# Fitting a nanobody to the sheet of ApaG

An exposed β-sheet poses an awkward chemical problem. Greasy side chains lie beside polar and charged ones, so a binder has to cover the former without stripping water from the latter and leaving them unpartnered. Our target, the Co2+/Mg2+ efflux protein ApaG from a Saprospiraceae bacterium, offers such a mixture on its strands and a neighboring loop.

The target sequence: MTSLTTKGVNVDIKVDFHTESDTDGRAGFIFIYHISIRNHNRFPVQLLSRHWRIFDSNGEVRYVDGEGVVGLQPIIEPDQIFDYSSFCNLSTELGTMSGTYTLENLHSGNLFEVDIPTFELATPAIMN

The starting nanobody (VHH): EVQLVESGGGLVQAGGSLRLSCVASGINFKLLLVAWYRQPPGNERDWVATIQPRNTFYADSVKGRFTVSRDNAKNTLYLQMNSLEPEDTATYYCWDQIHDIWGQGTLVTVSS

In silico complex, binder last:
Amino acid sequence: MTSLTTKGVNVDIKVDFHTESDTDGRAGFIFIYHISIRNHNRFPVQLLSRHWRIFDSNGEVRYVDGEGVVGLQPIIEPDQIFDYSSFCNLSTELGTMSGTYTLENLHSGNLFEVDIPTFELATPAIMN
Amino acid sequence: EVQLVESGGGLVQAGGSLRLSCVASGINFKLLLVAWYRQPPGNERDWVATIQPRNTFYADSVKGRFTVSRDNAKNTLYLQMNSLEPEDTATYYCWDQIHDIWGQGTLVTVSS
């Protein structure tokens, strides 16, 4: 479990290895990550967008930017948690993800970024 | 090989209920990321609901009326549809987000 708090917003991550895949003769390794976002501020926040940096141990780096998460821009009230899951495909058994969320303070209208701490994507075999 | 098979569609009167099934094979059912979509006649597919290991999400148009659930022993996902309206008429699909696999669809017709 990896955790970080930025500007009163806590981001917790857990990772599971899902499966190997083979698409068009290309091996792949699919990981599911589970994210919990807790708002410790006195104001509600809305998750507007995400920015991901994905590192694959073969040296490849990818960036993913998008609106919201899981098709939503959730509003997280004070002391509430928003949980969701998604996935990442790597070409190797080992890599990392990191990034940011852009949130809005719904009382002020100000935008701010919170950090997604770097977390590891590793198959059970390579973790030994 | 991942396969999804929908069933349970049919004709129902407005205000009625219907339960759709999506039987999944070839996936780790505990780590399932599956969505229900629907395609009204002559229109594009619209998102209905998503089920994840610990979470469910619904489109605003179906909140409070539709419920997703699963039976791990049967590798089956369900869409319980209550308070149906003619606008819910569509072919309903389940979609495995990880493998990008769709089922064949099951037709739901809601008559007034």

Numbering runs sequentially along each chain, without an antibody scheme. All structures and binding changes here are computed, and none has been checked by measurement.

In the starting model, the binder's L31 and L33 in CDR1, with Q97 and I98 in CDR3, cover a patch around the target's I32 and F87. In CDR2, Q52 hydrogen bonds to the backbone of target S85, while F57 rests against target V70, L72, F82 and Y84. Each trial mutates the best design so far, called the baseline, and is compared with it.

## Trial 1: L to Y at position 33, N to E at position 55

Predicted binding is much weaker with this pair. In the baseline, L33 lies against target S86 and F87, and N55 against target D83. Tyrosine may bury an unpartnered hydroxyl, and glutamate may repel D83, but the variant has no reliable pose in which to check either idea.

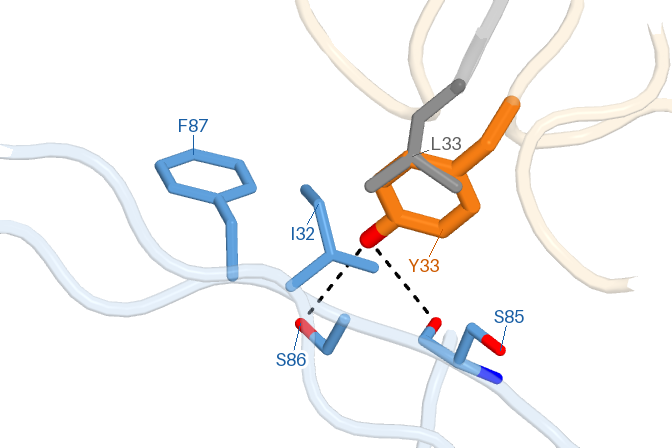
L to Y at position 33, with the old side chain gray, the new one orange, and target I32, S85, S86 and F87 blue. Only one of the repeated predictions is pictured each time, with dashes for its possible hydrogen bonds; some don't hold up in repeat predictions, and the text doesn't count them.

## Trial 2: F to S at position 29, F to Y at position 57

The change is computed to be unfavorable. F29 in CDR1 has no lasting target contact, whereas F57 sits among the target's V70, L72, F82 and Y84. A hydroxyl could be unwelcome in that greasy cluster, though the variant's placement is uncertain and losing F29 might also matter.

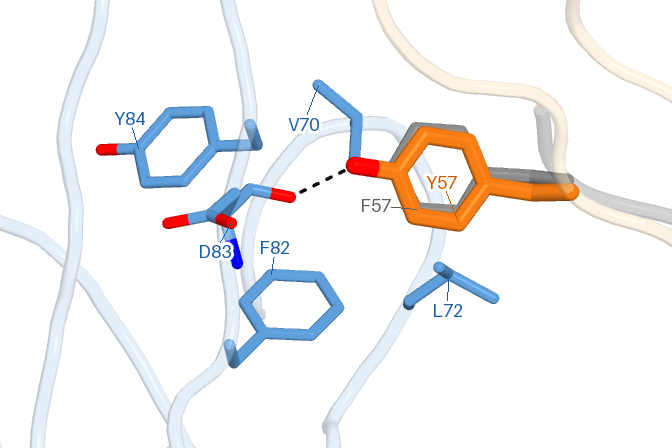
F to Y at position 57, beside target V70, L72, F82 and Y84.

## Trial 3: L to P at position 33, I to S at position 98

These mutations are computed to be strongly unfavorable. Both original residues touch target F87, and I98 also reaches target H18, I30 and I32. No dependable complex emerges. Serine presumably gives up nonpolar coverage, while proline may distort the binder's backbone.

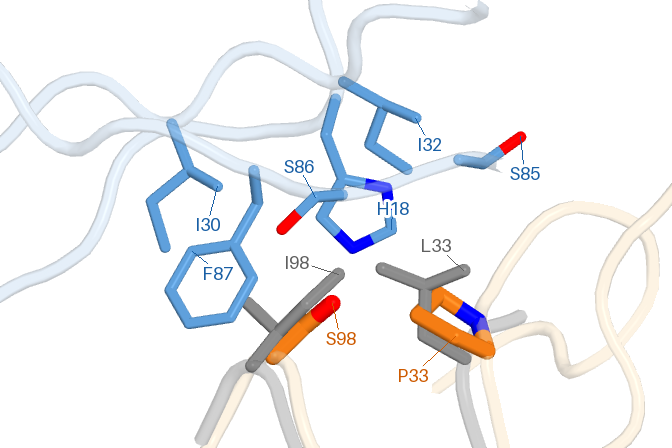
L to P at position 33 and I to S at position 98, overlaid on the baseline pose near target I30, I32 and F87.

## Trial 4: P to R at position 53, I to R at position 98

With two new arginines, predicted binding is weaker. The binder's P53 in CDR2 only grazes target H34 and S85, while I98 covers a largely hydrophobic patch. Burying a charge there would plausibly be costly, but neither arginine can be placed with confidence.

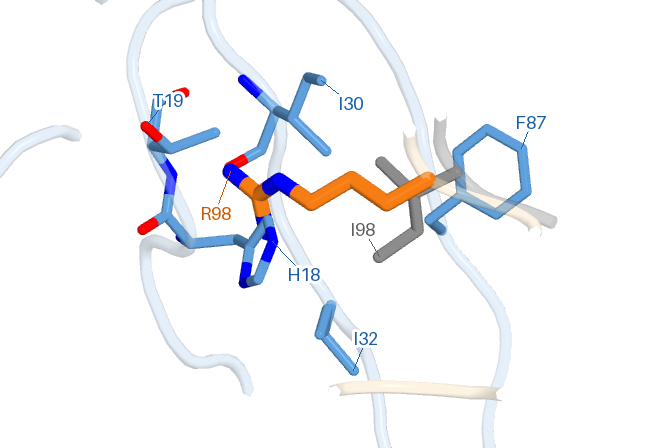
I to R at position 98, overlaid on the baseline pose near target H18, I30, I32 and F87.

## Trial 5: L to F at position 31, Q to R at position 52

Predicted binding becomes far weaker. L31 originally meets target H18 and I32, and Q52 makes its hydrogen bond to the backbone of target S85. Both replacements are bulkier and might crowd the sheet, although their contacts remain unresolved.

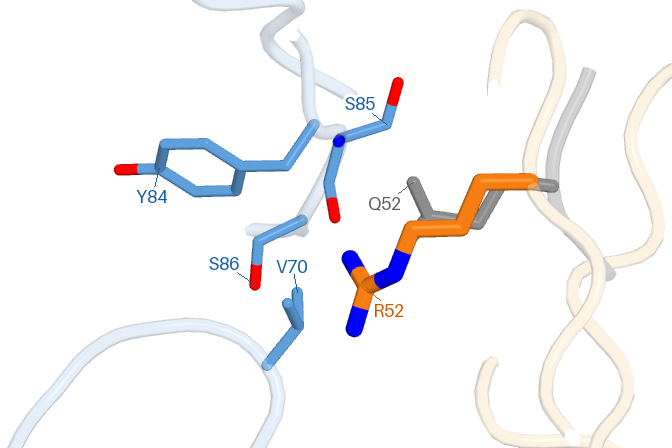
Q to R at position 52, overlaid on the baseline pose near target V70, Y84, S85 and S86.

## Trial 6: L to V at position 31, I to N at position 98

This combination is computed to be very unfavorable. The baseline's L31 and I98 share target H18 and I32 as partners. Shortening one and making the other polar probably erodes that hydrophobic cover, though there is no trustworthy pose to confirm it.

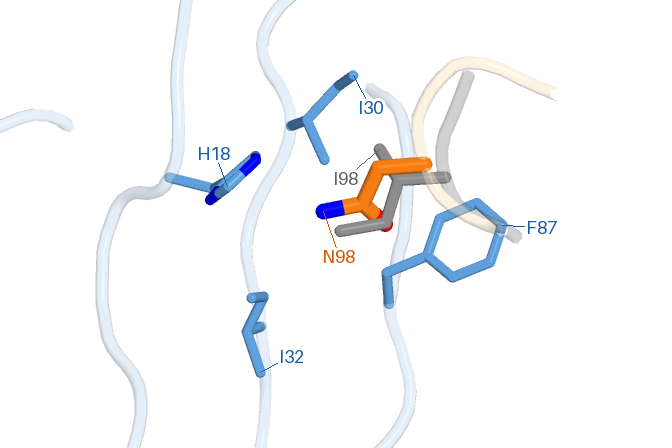
I to N at position 98, overlaid on the baseline pose near target H18, I30, I32 and F87.

## Trial 7: N to D at position 55, F to L at position 57

The result is weaker predicted binding. The variant's geometry is uncertain, but the baseline suggests two causes. Aspartate would put a negative charge where N55 meets target D83, and leucine would offer less surface than the F57 ring to target F82 and Y84.

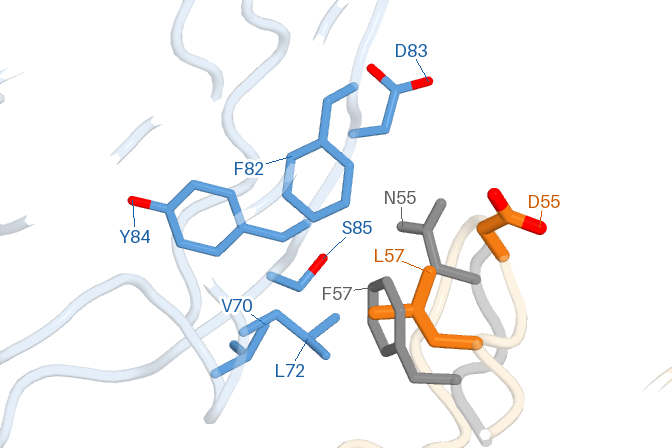
N to D at position 55 and F to L at position 57, with target V70, L72, F82, D83 and Y84.

## Trial 8: L to V at position 33, I to L at position 98

Here predicted binding is much weaker. Both positions originally contact target F87, and both stay hydrophobic, yet the model finds no convincing arrangement. Greasiness alone seems insufficient: valine has less reach than leucine, and leucine branches at a different carbon from isoleucine.

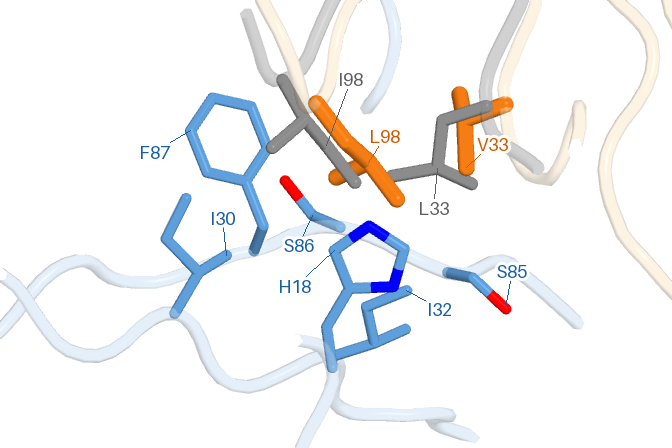
L to V at position 33 and I to L at position 98, overlaid on the baseline pose near target I30, I32, S86 and F87.

## Trial 9: L to A at position 32, L to F at position 33

The pair is computed to be favorable, and both mutations enter the baseline. F33 keeps leucine's contacts with target S86 and F87 and adds target I32 and S85, while the binder's I98 loses touch with I32. Binder position 32 has no consistent contact before or after. The ring's broader coverage is the likelier explanation, though an indirect contribution from alanine cannot be excluded.

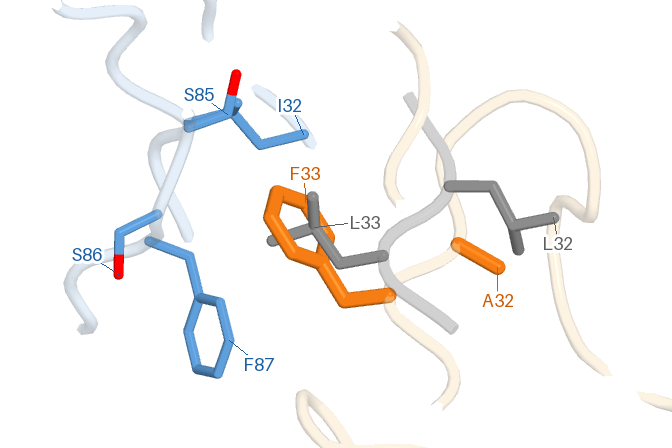
L to A at position 32 and L to F at position 33, with target I32, S85, S86 and F87.

## Trial 10: F to D at position 33, F to Y at position 57

Against the new baseline, predicted binding is far weaker. Aspartate replaces the ring covering target I32 and F87 with a small, strongly hydrated group, and tyrosine again brings a hydroxyl toward the cluster around target F82. Either could hurt, and the variant has no settled pose.

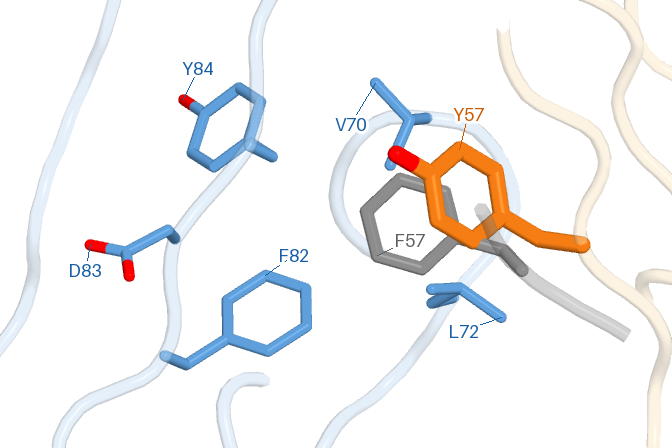
F to Y at position 57, with target V70, L72, F82, D83 and Y84.

## Trial 11: F to D at position 33, R to Y at position 54

This change is computed to be highly unfavorable. It removes both the F33 ring and CDR2's R54, which in this baseline leans on target H34. The new contacts cannot be assigned. Two large losses sharing aspartate suggest that an acid suits position 33 poorly, although neither trial isolates it.

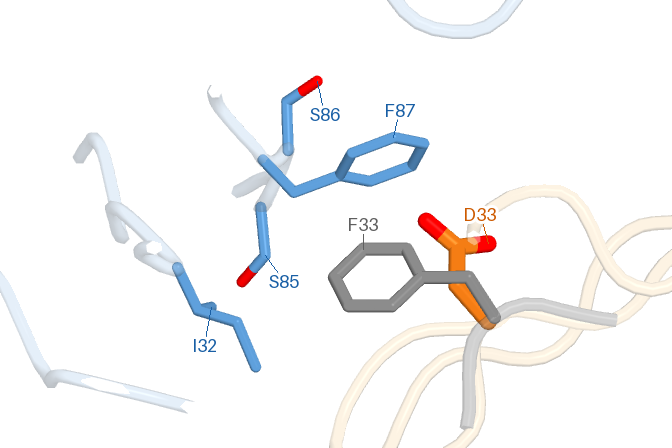
F to D at position 33, overlaid on the baseline pose near target I32, S85, S86 and F87.

## Trial 12: F to E at position 33, N to M at position 55

Predicted binding is much weaker, and the nanobody docks differently. E33 leaves the patch around target F87, forming a salt bridge with target R53 and hydrogen bonds with target S98 and T118. M55 meets target E120, whereas N55 had brushed target D83, Y84 and S85. Attractive polar contacts elsewhere apparently do not repay the loss of the original interface.

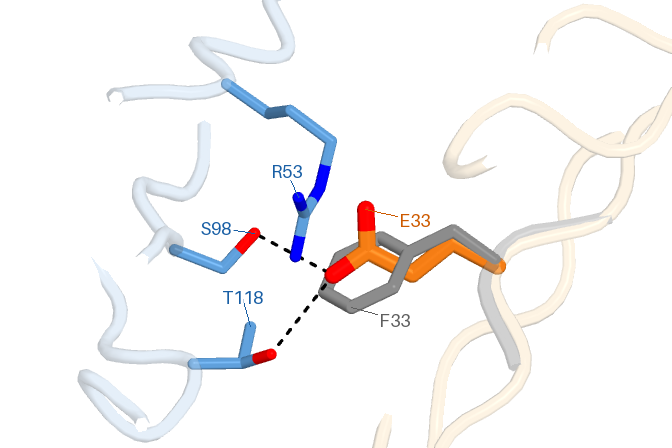
F to E at position 33, with the baseline binder overlaid on the new pose beside target R53, S98 and T118.

## Trial 13: Q to E at position 97, H to N at position 99

Predicted binding is stronger, so both CDR3 mutations are carried forward. E97 rests on target F87 just as Q97 did, and position 99 has no persistent target contact with either side chain. The contacts do not explain this gain, and no salt bridge appears for the new glutamate.

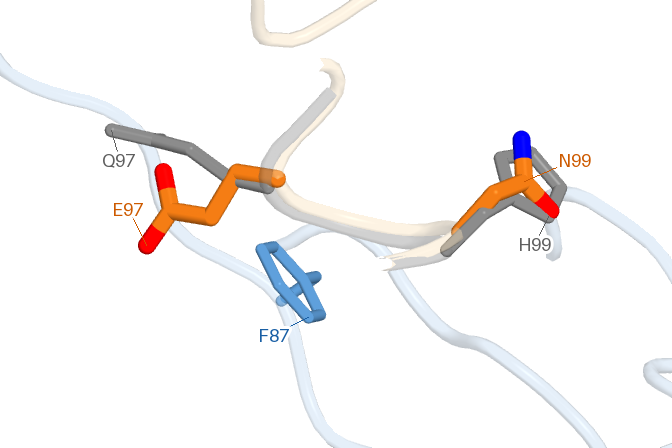
Q to E at position 97 and H to N at position 99, shown with target F87.

## Trial 14: F to Y at position 33, Q to H at position 52

Together these are computed to be strongly unfavorable. Tyrosine adds a hydroxyl to the ring lying over target I32 and F87, while the more rigid histidine may miss glutamine's hydrogen bond to target S85. Both explanations are tentative without a reliable pose.

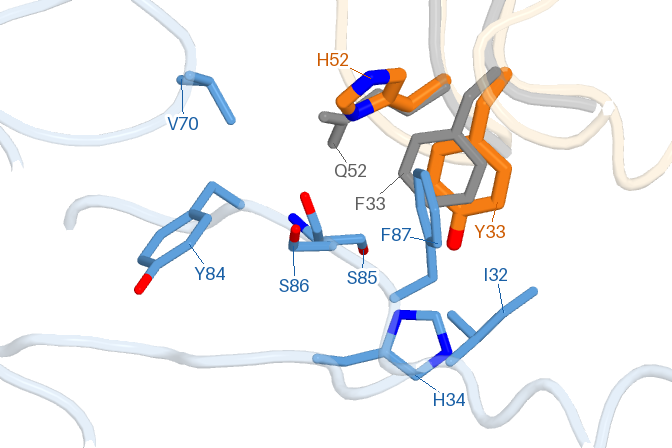
F to Y at position 33 and Q to H at position 52, overlaid on the baseline pose near target I32, Y84, S85 and F87.

## Trial 15: F to Y at position 33, F to N at position 57

Far weaker predicted binding follows. The baseline's two rings cover separate patches, around target F87 and target F82, and both positions now become more polar. The variant cannot be placed confidently, but asparagine probably forfeits much of the hydrophobic contact made by F57.

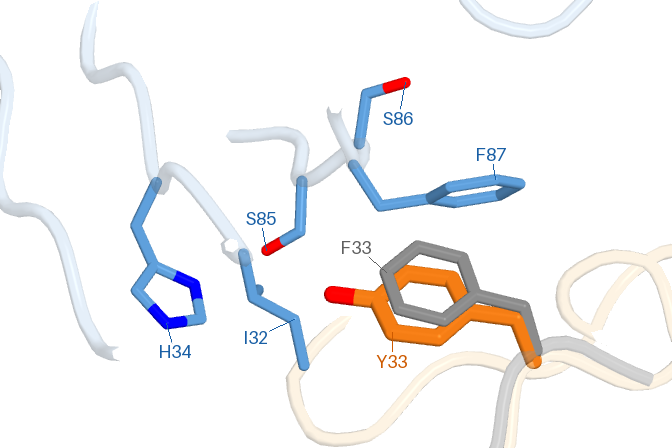
F to Y at position 33, overlaid on the baseline pose near target I32, H34, S85 and F87.

## Trial 16: N to D at position 55, I to W at position 98

The mutations are computed to be very unfavorable. In this baseline, N55 lightly contacts target D83, Y84 and S85, and I98 fits against target I30 and F87. Aspartate may repel D83 and tryptophan may be too large, though the model leaves their positions in doubt.

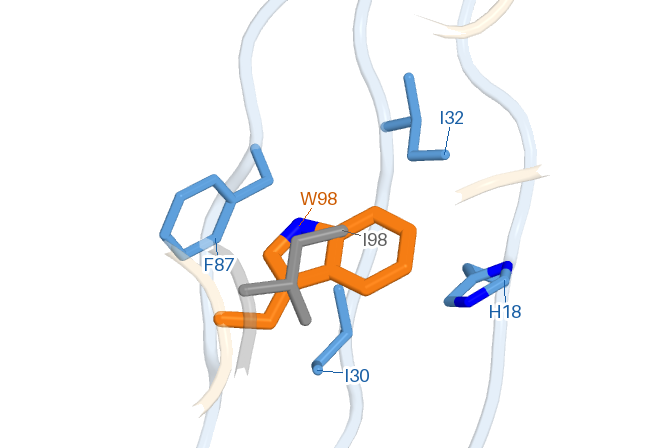
I to W at position 98, beside target H18, I30, I32 and F87.

## Trial 17: F to V at position 33, Y to F at position 58

Predicted binding ends up much weaker. The binder's Y58 in CDR2 only skims target L72, whereas F33 spans target I32, S85, S86 and F87. Valine's short reach is therefore the more plausible cause, consistent with trial 8, but no firm pose supports it.

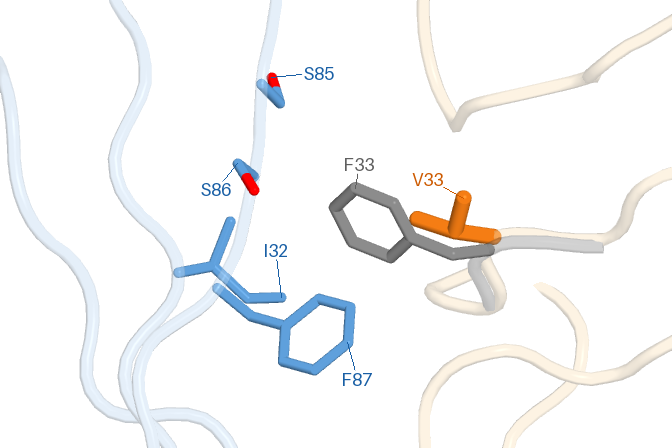
F to V at position 33, overlaid on the baseline pose near target I32, S85, S86 and F87.

## Trial 18: F to V at position 29, L to S at position 31

These CDR1 mutations are computed to be favorable and join the baseline. Position 29 has no stable target contact in either form. L31 had rested on target H18, while S31 only grazes target H18 and I32. The contacts offer no clear reason for the gain, though smaller side chains might let the loop settle more comfortably.

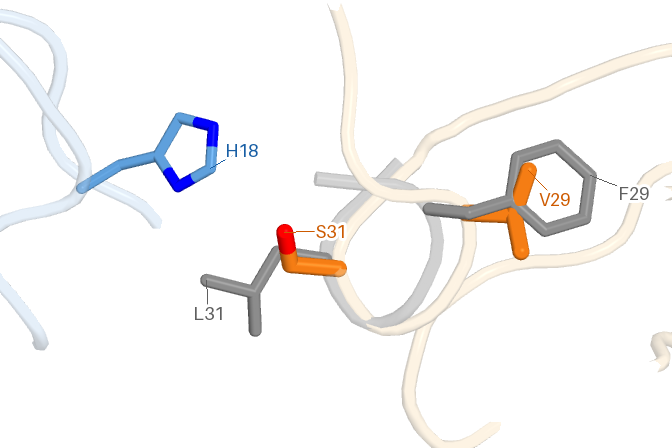
F to V at position 29 and L to S at position 31, shown with target H18.

## Trial 19: Q to G at position 52, R to G at position 54

With two glycines, predicted binding is far weaker. In the baseline, Q52 bonds to the backbone of target S85, and R54 now forms a salt bridge with target D16 while lying against target H34. Glycine removes both side chains and may loosen CDR2, which could explain why no well-defined complex emerges.

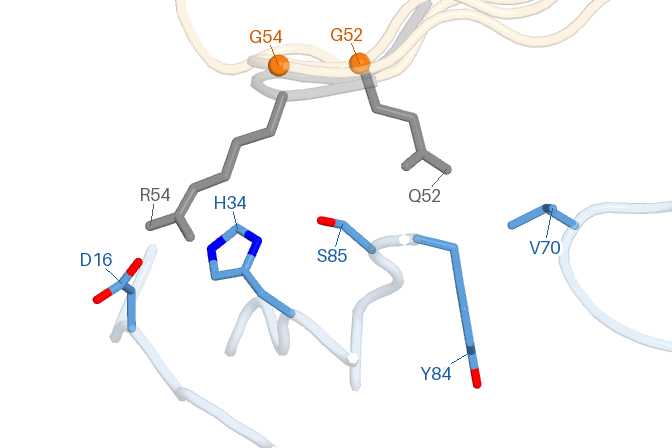
Q to G at position 52 and R to G at position 54, overlaid on the baseline pose near target D16, H34 and S85.

## The resulting design

The best design comes from trial 18 and includes the mutations from trials 9 and 13, giving the binder V29, S31, A32, F33, E97 and N99. Its predicted binding is much stronger than that of the starting nanobody, and its interface is modelled with moderate confidence.

Its sequence: EVQLVESGGGLVQAGGSLRLSCVASGINVKSAFVAWYRQPPGNERDWVATIQPRNTFYADSVKGRFTVSRDNAKNTLYLQMNSLEPEDTATYYCWDEINDIWGQGTLVTVSS

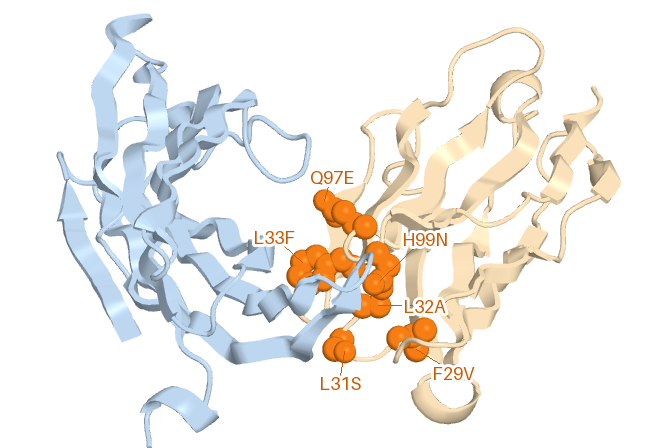
The whole final complex, with the target pale blue, the binder pale orange, and side chains that differ from the start as orange spheres.

## What this target wants from a binder

The predictions favor two nonpolar aromatic anchors: binder F33 over target I32 and S85 to F87, and binder F57 against target V70, L72, F82 and Y84. The framework's W47 also covers target L72, while the binder's E97 and I98 meet target F87. Every variant that replaces isoleucine at position 98 has weaker predicted binding.

The favored design also matches the target's polar groups. Binder Q52 bonds to the backbone of target S85, R54 pairs with target D16, and a neutral N55 sits beside target D83. Smaller side chains are accommodated at binder positions 29, 31 and 32.

The predictions argue against acids, tyrosine, valine or proline at position 33, acids at position 55, and replacing Q52, F57 or I98, even with similar residues. Because every trial changes two positions, these preferences are inferred from patterns across pairs, and no single mutation's effect is established.